The target is the N-terminal domain of a resolvase from Anaerobium acetethylicum: MEEHVRICIYVRSNDRSSKLDTRLEELLEFAKQHSLKVTKCIVEIDEAGDISREGIKQLLRGLCDGEYEMILITSIDTITKCGKEIHSFLETVERYGKSLYSVGDGKKLTINSYSIS

Our starting binder is a nanobody: QVQLQESGGGLVQAGGSLRLSCAASEHLSSKYVLGWFRQAPGKEREFVAAIRWKDGSTYYADSVKGRFTISRDNAKRTQYLQMSSLKPEDTAVYYCAARLSEEGIDNPDLYPYWGQGTQVTVSS

Structure prediction before any mutation:
Amino acid sequence: MEEHVRICIYVRSNDRSSKLDTRLEELLEFAKQHSLKVTKCIVEIDEAGDISREGIKQLLRGLCDGEYEMILITSIDTITKCGKEIHSFLETVERYGKSLYSVGDGKKLTINSYSIS
Amino acid sequence: QVQLQESGGGLVQAGGSLRLSCAASEHLSSKYVLGWFRQAPGKEREFVAAIRWKDGSTYYADSVKGRFTISRDNAKRTQYLQMSSLKPEDTAVYYCAARLSEEGIDNPDLYPYWGQGTQVTVSS
Repeated sequence: MEEHVRICIYVRSNDRSSKLDTRLEELLEFAKQHSLKVTKCIVEIDEAGDISREGIKQLLRGLCDGEYEMILITSIDTITKCGKEIHSFLETVERYGKSLYSVGDGKKLTINSYSIS
Repeated sequence: QVQLQESGGGLVQAGGSLRLSCAASEHLSSKYVLGWFRQAPGKEREFVAAIRWKDGSTYYADSVKGRFTISRDNAKRTQYLQMSSLKPEDTAVYYCAARLSEEGIDNPDLYPYWGQGTQVTVSS
């Protein structure tokens, strides 16, 4: 008997475009194919350069509260393009004992994976 | 990506009727499910009704079944919530929401797209 990993799907765009729905569908299909249980979906229209934005606060709050064990995103650029913010975000996820998975990179993102780039 | 705008809220006497509308700003593909949720002060958001855009299949919370009817107009990209036999307990802010899958249709956490809400007040 197999327990399904509980996840939050997070999608962000700078503007309202049909690519948001396409990206959300891709992440939903990925979750289905890998037997991941989606417990929350967050879509945010905002710029990538400020991890203090409401969508990130919501994402981290749910992660901290145990609503899900893993965040599923397309790439780290979804969260931020700023290197210091990437490191801070990954530290927080790891401090909570949770994980972040990038479909575009095909792997979990950790502080060590960021330092390579 | 869809933007949702509710309208039709207001004050109504108990036993009365009210029709809420939710207009989408852009194309609603057959993949969407549109829903209504409501939130009274100090309470969590509660599922009211949903409609699958593809075929018009409907889903209702037990508390409103038989009194509320959800419907759609594809040409106007609008869904409607017809509320009848209203009770003071129906007083809440009503939110339109949208999503791309059907698992957990009554779970607000699975709806990524939301309108701003419209107040419905039922006086006795």

Numbering runs sequentially along each chain, with no antibody scheme. Everything we say about binding, structures and outcomes alike, comes from computation rather than measurement.

The site has two parts. A target helix presents the acidic Asp21 and Glu25 among Leu20, Leu24 and Leu28, and beside it a loop and strand run from Lys37 to Ile45. The nanobody's CDR1 meets the helix, CDR3 spans helix and strand, and the N-terminus lies near target Arg16. Each candidate is made from the best design so far, which we call the parent.

## Candidate 1: position 112

We begin in CDR3 with P112M, which is predicted to be severely damaging. The binder's Pro112 rests against Cys41 and Val43 on the target strand; with methionine, no reliable complex emerges. A long, flexible side chain may be a poor substitute for a compact ring that also restrains the loop.

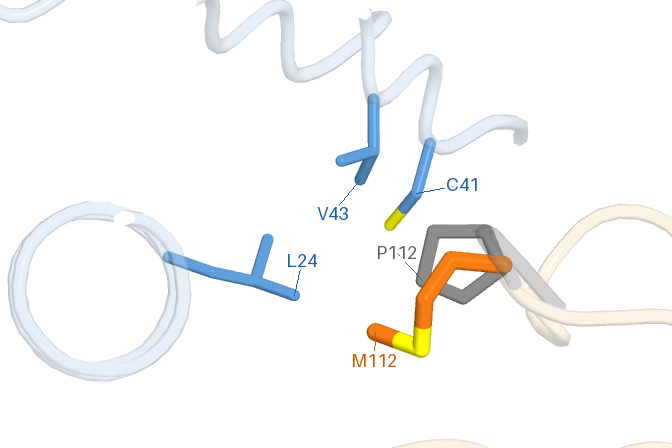
P112M near target Leu24, Cys41 and Val43, with the old side chain gray, the new one orange and target residues blue. Each close-up shows one of several predicted models, with close polar atoms joined by dashes; the text goes by what most predictions agree on, which may be fewer bonds.

## Candidate 2: positions 32, 101 and 104

With Y32R, S101G and G104E together, the nanobody is predicted to bind more tightly. In CDR1, Tyr32's hydrogen bond and packing with target Asp21 give way to a salt bridge from arginine. In CDR3, Glu104 reaches target Lys37, where glycine made no contact, while position 101 stays out of the interface. The new charge pairs plausibly explain the gain, though we cannot divide the credit. This becomes the parent.

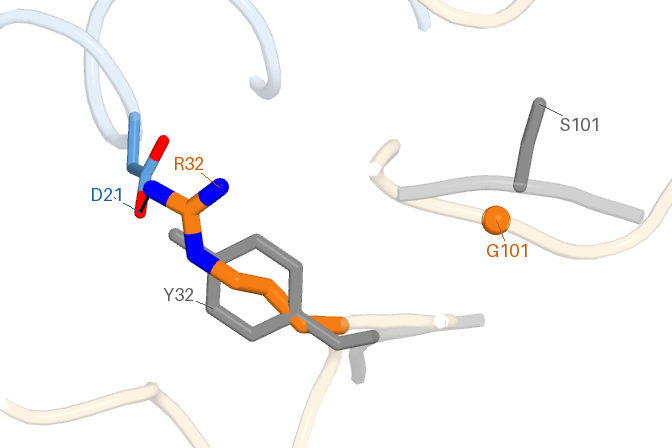
Y32R and S101G, with target Asp21.

## Candidate 3: positions 34 and 102

L34M in CDR1 and E102D in CDR3 give a candidate that is superior by the score. Neither position holds a steady target contact before or after. The binder's Gln1 picks up packing on target Ser17 and Leu20, but the contacts offer no direct explanation. Both replacements carry forward.

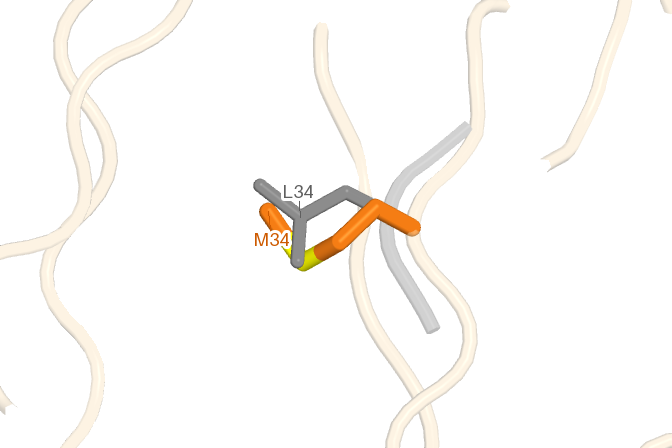
L34M, with no target residue close enough to draw.

## Candidate 4: positions 32 and 52

Next come R32Y and R52L, and the prediction is weaker binding. Tyrosine again packs against target Asp21 and hydrogen-bonds to it, at the cost of the salt bridge. Position 52, in CDR2, has no lasting contact either way. We suspect the lost charge pair, and keep the parent.

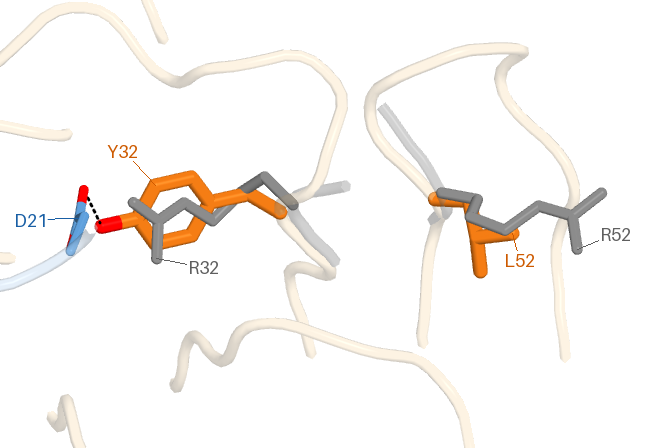
R32Y and R52L, with target Asp21.

## Candidate 5: positions 32 and 113

Combining R32E with Y113F is predicted to be highly damaging. Glutamate, which shares the charge of target Asp21, drops out of contact. Phenylalanine still leans on target Val43 but lacks the hydroxyl that Tyr113 offers Asp21. That aspartate thus loses two partners at once, a likely reason for the fall.

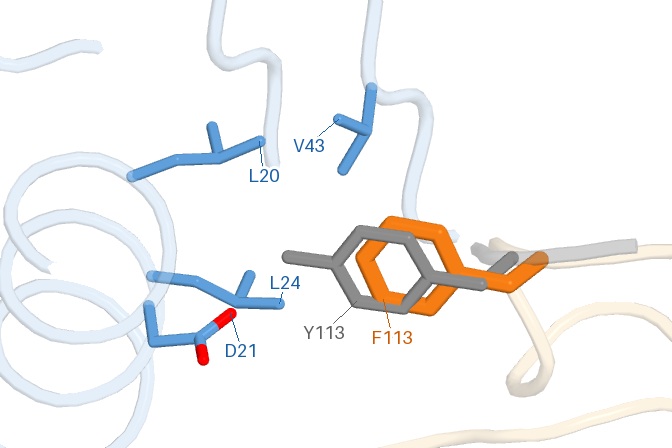
Y113F beside target Leu20, Asp21, Leu24 and Val43.

## Candidate 6: positions 31 and 109

The candidate carrying K31G and D109G is far inferior by the score. Removing Lys31 takes away its salt bridge and packing with target Glu25. Gly109 keeps the backbone hydrogen bond to target Cys41 and sheds a like-charge encounter with Glu67, but no longer packs against Lys40. Either loss could matter, as could the flexibility that glycines bring.

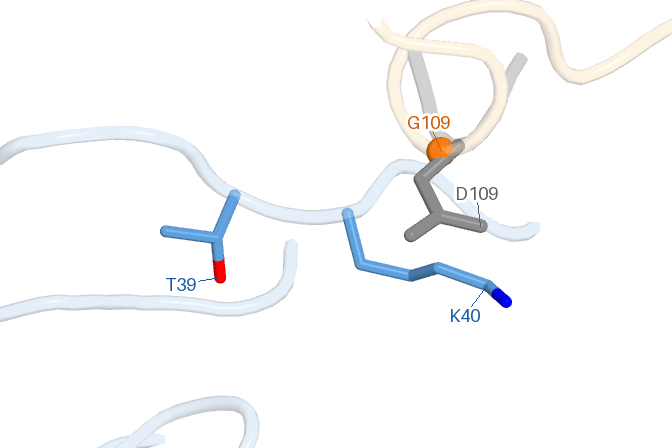
D109G next to target Thr39 and Lys40.

## Candidate 7: positions 31 and 100

K31E with L100P is predicted to bind much more weakly, and no binding arrangement can be trusted. In the parent, Lys31 pairs with target Glu25, and Leu100 covers Leu24, Glu25 and Leu28. Charge reversal could repel the helix and proline could distort CDR3, but we cannot separate the two.

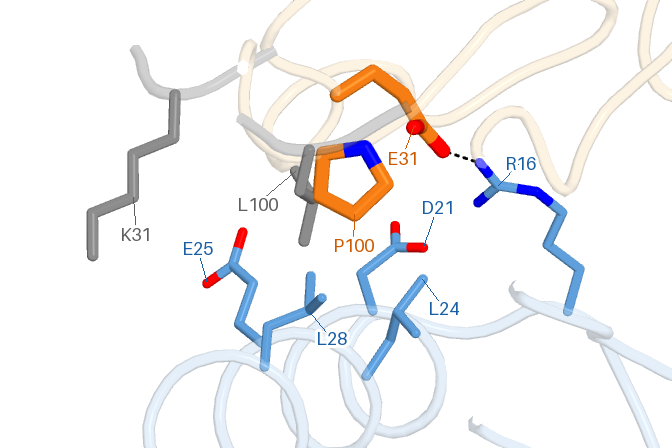
L100P and K31E, with target Arg16, Asp21, Leu24, Glu25 and Leu28.

## Candidate 8: position 52

R52L on its own is predicted to be tolerated, scoring about level with the parent, which we retain. Neither side chain makes steady contact with the target. This suggests that the loss in candidate 4 comes from replacing Arg32.

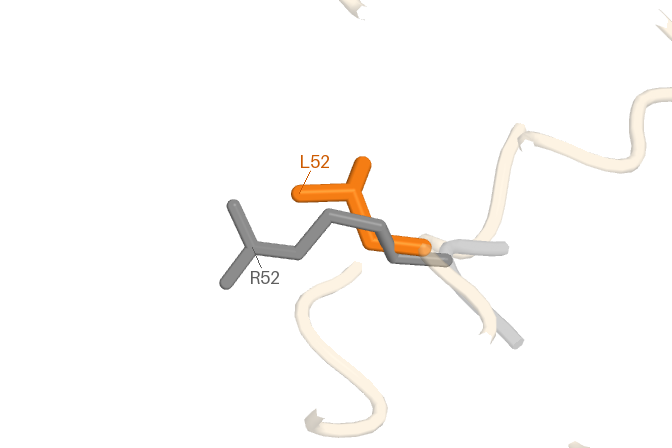
R52L, with no target residue within drawing range.

## Candidate 9: position 104

For E104K, the prediction is much weaker binding. The salt bridge to target Lys37 becomes a meeting of two positive charges. Since this is the only replacement, we have good evidence that charge matters here, though we cannot tell lost attraction from added repulsion.

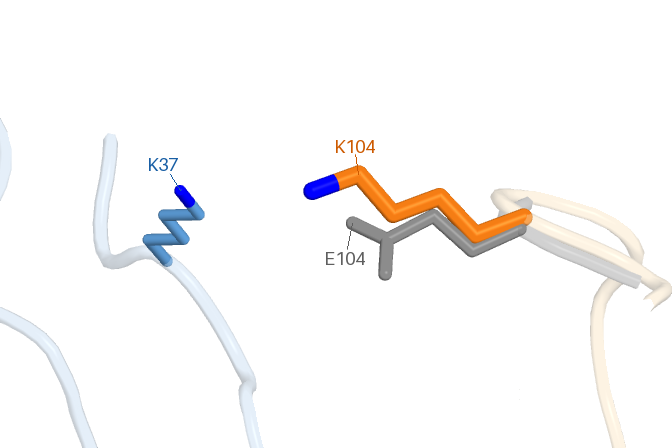
E104K opposite target Lys37.

## Candidate 10: positions 100 and 109

L100E and D109S together are predicted to do heavy damage. Glu100 still covers target Leu24, Glu25 and Leu28, but brings negative charge close to Asp21 and Glu25, and the binder's Lys31 stops packing on Glu25. Ser109 preserves aspartate's contacts with target Lys40 and Cys41. An acid pressed against an acidic, partly hydrophobic surface is therefore the likelier cause.

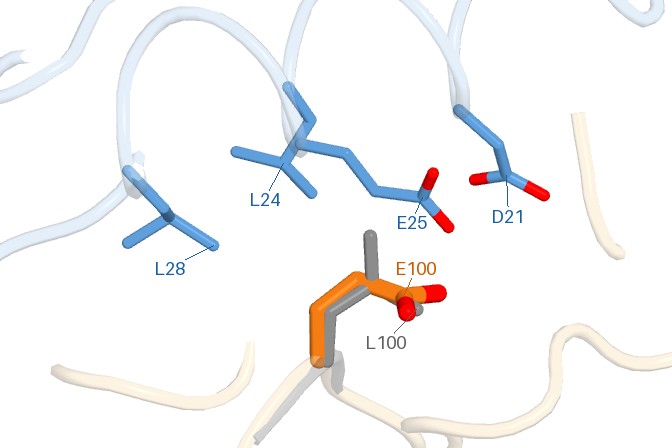
L100E among target Asp21, Leu24, Glu25 and Leu28.

## Candidate 11: positions 107 and 113

Now we take N107Y and Y113H, a pair that proves far inferior by the score. Asn107 only grazes target Thr39, and tyrosine there finds no steady partner. His113 stays against target Val43 but loses the hydrogen bond to Asp21. As with phenylalanine, a ring alone may not be enough, although neither replacement of Tyr113 is tested by itself.

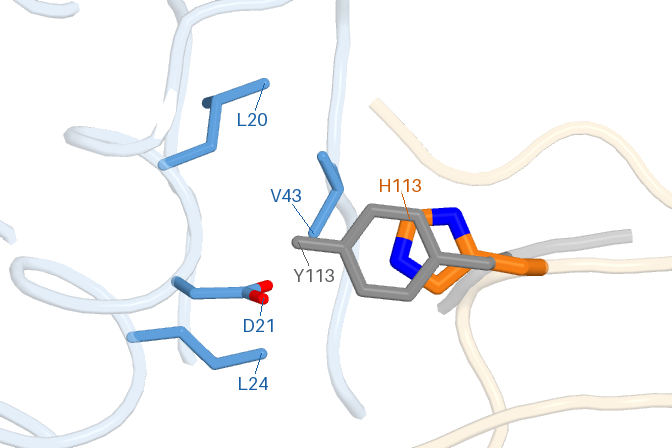
Y113H beside target Leu20, Asp21, Leu24 and Val43.

## Candidate 12: positions 58 and 100

T58A with L100V is predicted to be advantageous. Position 58, in CDR2, stays clear of the target. Valine keeps leucine's contacts with target Leu24, Glu25 and Leu28 and adds Asp21. Meanwhile the binder's Ser29 gains packing and a backbone hydrogen bond with Asp21, and Pro112 reaches target Ile42. Perhaps the shorter side chain lets both loops settle closer. We adopt this as the parent.

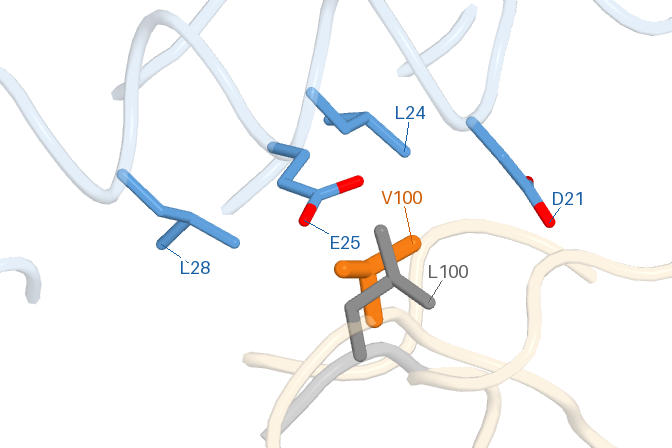
L100V against target Asp21, Leu24, Glu25 and Leu28.

## Candidate 13: position 28

A single CDR1 replacement, L28Y, is predicted to tighten binding. Like the leucine before it, the binder's Tyr28 only brushes target Asp21. Its neighbor Ser29, however, gains a hydrogen bond to target Glu25, so the benefit may be indirect, through the set of the loop. Tyr28 joins the parent.

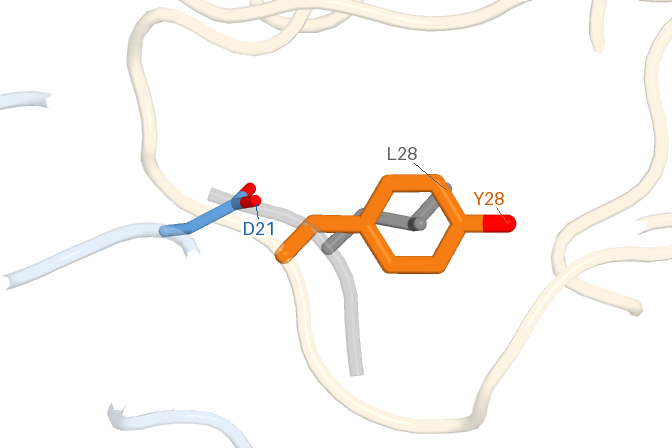
L28Y near target Asp21.

## Candidate 14: positions 100 and 104

With V100L and E104G, we get a candidate predicted to bind far more weakly. Glycine gives up the salt bridge to target Lys37, and leucine stays on the helix but misses target Leu28. CDR1 loosens too: His27 leaves target Ser18, and Ser29 leaves Asp21. Both replacements could contribute.

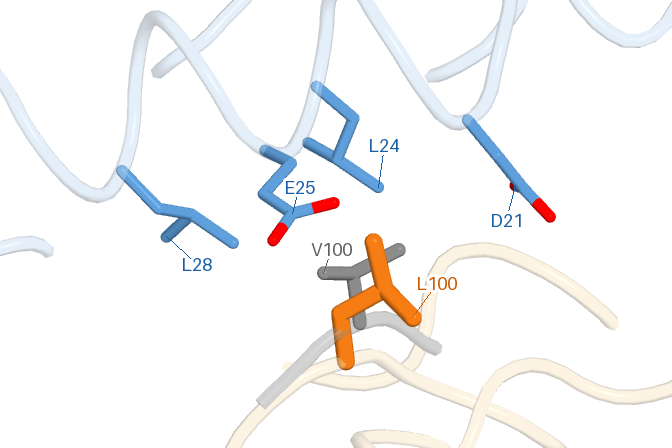
V100L facing target Asp21, Leu24, Glu25 and Leu28.

## Candidate 15: positions 28 and 32

Y28N paired with R32N comes out inferior by the score. Asn28 makes more direct contact than tyrosine, packing on target Ser18 and hydrogen-bonding to its backbone. But Asn32 offers target Asp21 only a hydrogen bond in place of a salt bridge, while His27 and Ser29 lose their holds on Ser18 and Asp21. The new contacts apparently do not repay those losses.

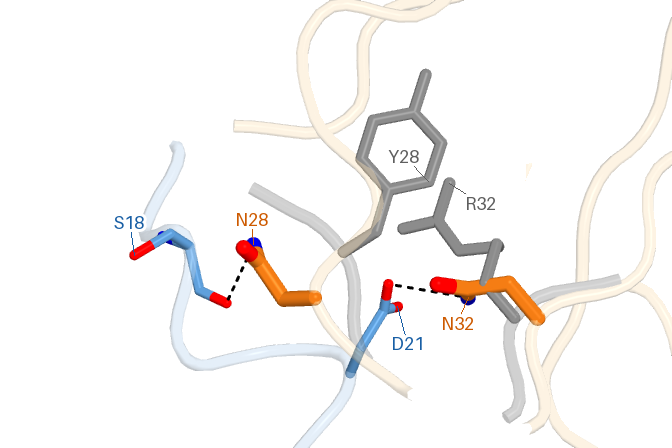
Y28N and R32N, with target Ser18 and Asp21.

## Candidate 16: positions 29 and 112

S29T and P112D are predicted to be very damaging in combination, leaving no dependable complex. In the parent, Ser29 hydrogen-bonds to target Asp21 and Glu25, and Pro112 lies on Cys41, Ile42 and Val43. Aspartate seems ill suited to that nonpolar patch, and candidate 1 already points to a need for proline. Threonine's share remains unknown.

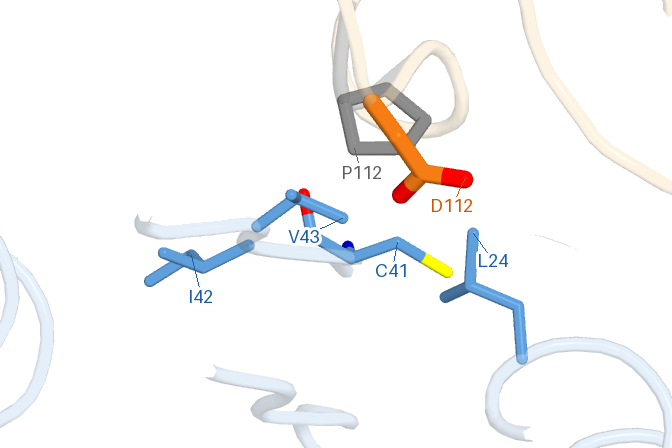
P112D laid onto the parent's pose, with target Leu24, Cys41, Ile42 and Val43.

## Candidate 17: position 100

V100L alone is predicted to weaken binding. Leucine touches the same target residues as valine, yet His27 loses target Ser18 and Ser29 loses its hydrogen bonds to Asp21 and Glu25. We infer that the extra bulk holds CDR1 away from the helix. This supports valine's role in candidate 12, and the steeper fall in candidate 14 suggests that losing Glu104 has its own cost.

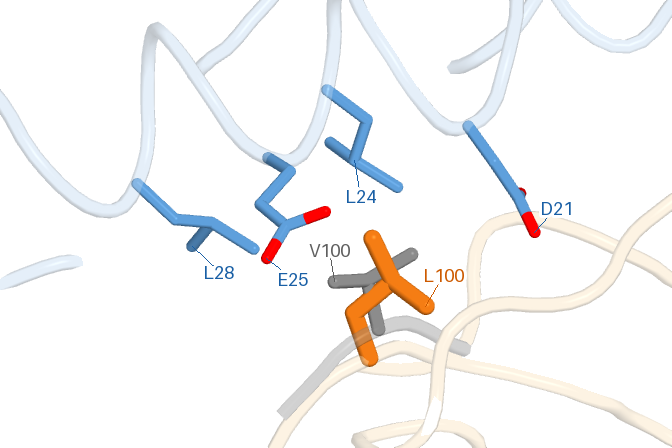
V100L beside target Asp21, Leu24, Glu25 and Leu28.

## The design and its target

The best design overall is candidate 13: QVQLQESGGGLVQAGGSLRLSCAASEHYSSKRVMGWFRQAPGKEREFVAAIRWKDGSAYYADSVKGRFTISRDNAKRTQYLQMSSLKPEDTAVYYCAARVGDEEIDNPDLYPYWGQGTQVTVSS

It carries L28Y, Y32R, L34M, T58A, L100V, S101G, E102D and G104E. It is far superior to the start by the score, and its interface is predicted with confidence.

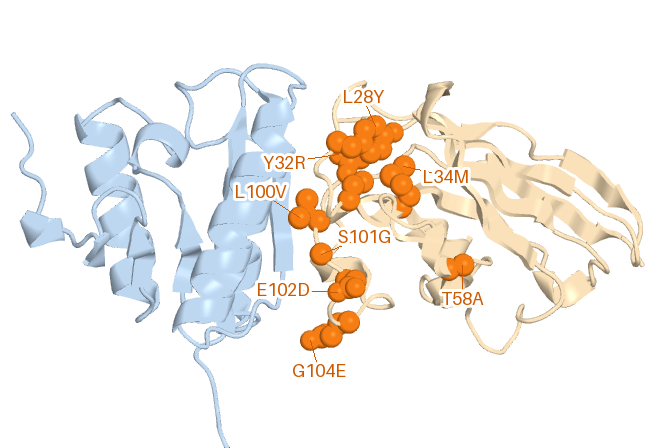
The final complex, with the target pale blue, the binder pale orange and side chains that differ from the start as orange spheres.

So what does this target want? On its helix, the predictions favor positive charges and hydrogen-bond donors: binder Arg32 and Tyr113 for Asp21, Lys31 for Glu25, and Ser29 for both. They favor a small hydrophobic side chain at binder position 100, valine over leucine, against target Leu24 and Leu28. Tyrosine at binder position 28 seems to help indirectly.

Along the target's loop and strand, they favor an acid at position 104 to meet Lys37, and proline at 112 against Cys41, Ile42 and Val43. In the final model, the binder's Leu110, never varied, covers target Val38 through Lys40, while Asp109 pairs with Lys40 and bonds backbone to backbone with Cys41.

The predictions argue against a positive charge at 104 and against replacing Pro112. With less certainty, because these replacements come in pairs, they also disfavor acids at 31, 32 or 100 and the loss of Tyr113's hydroxyl.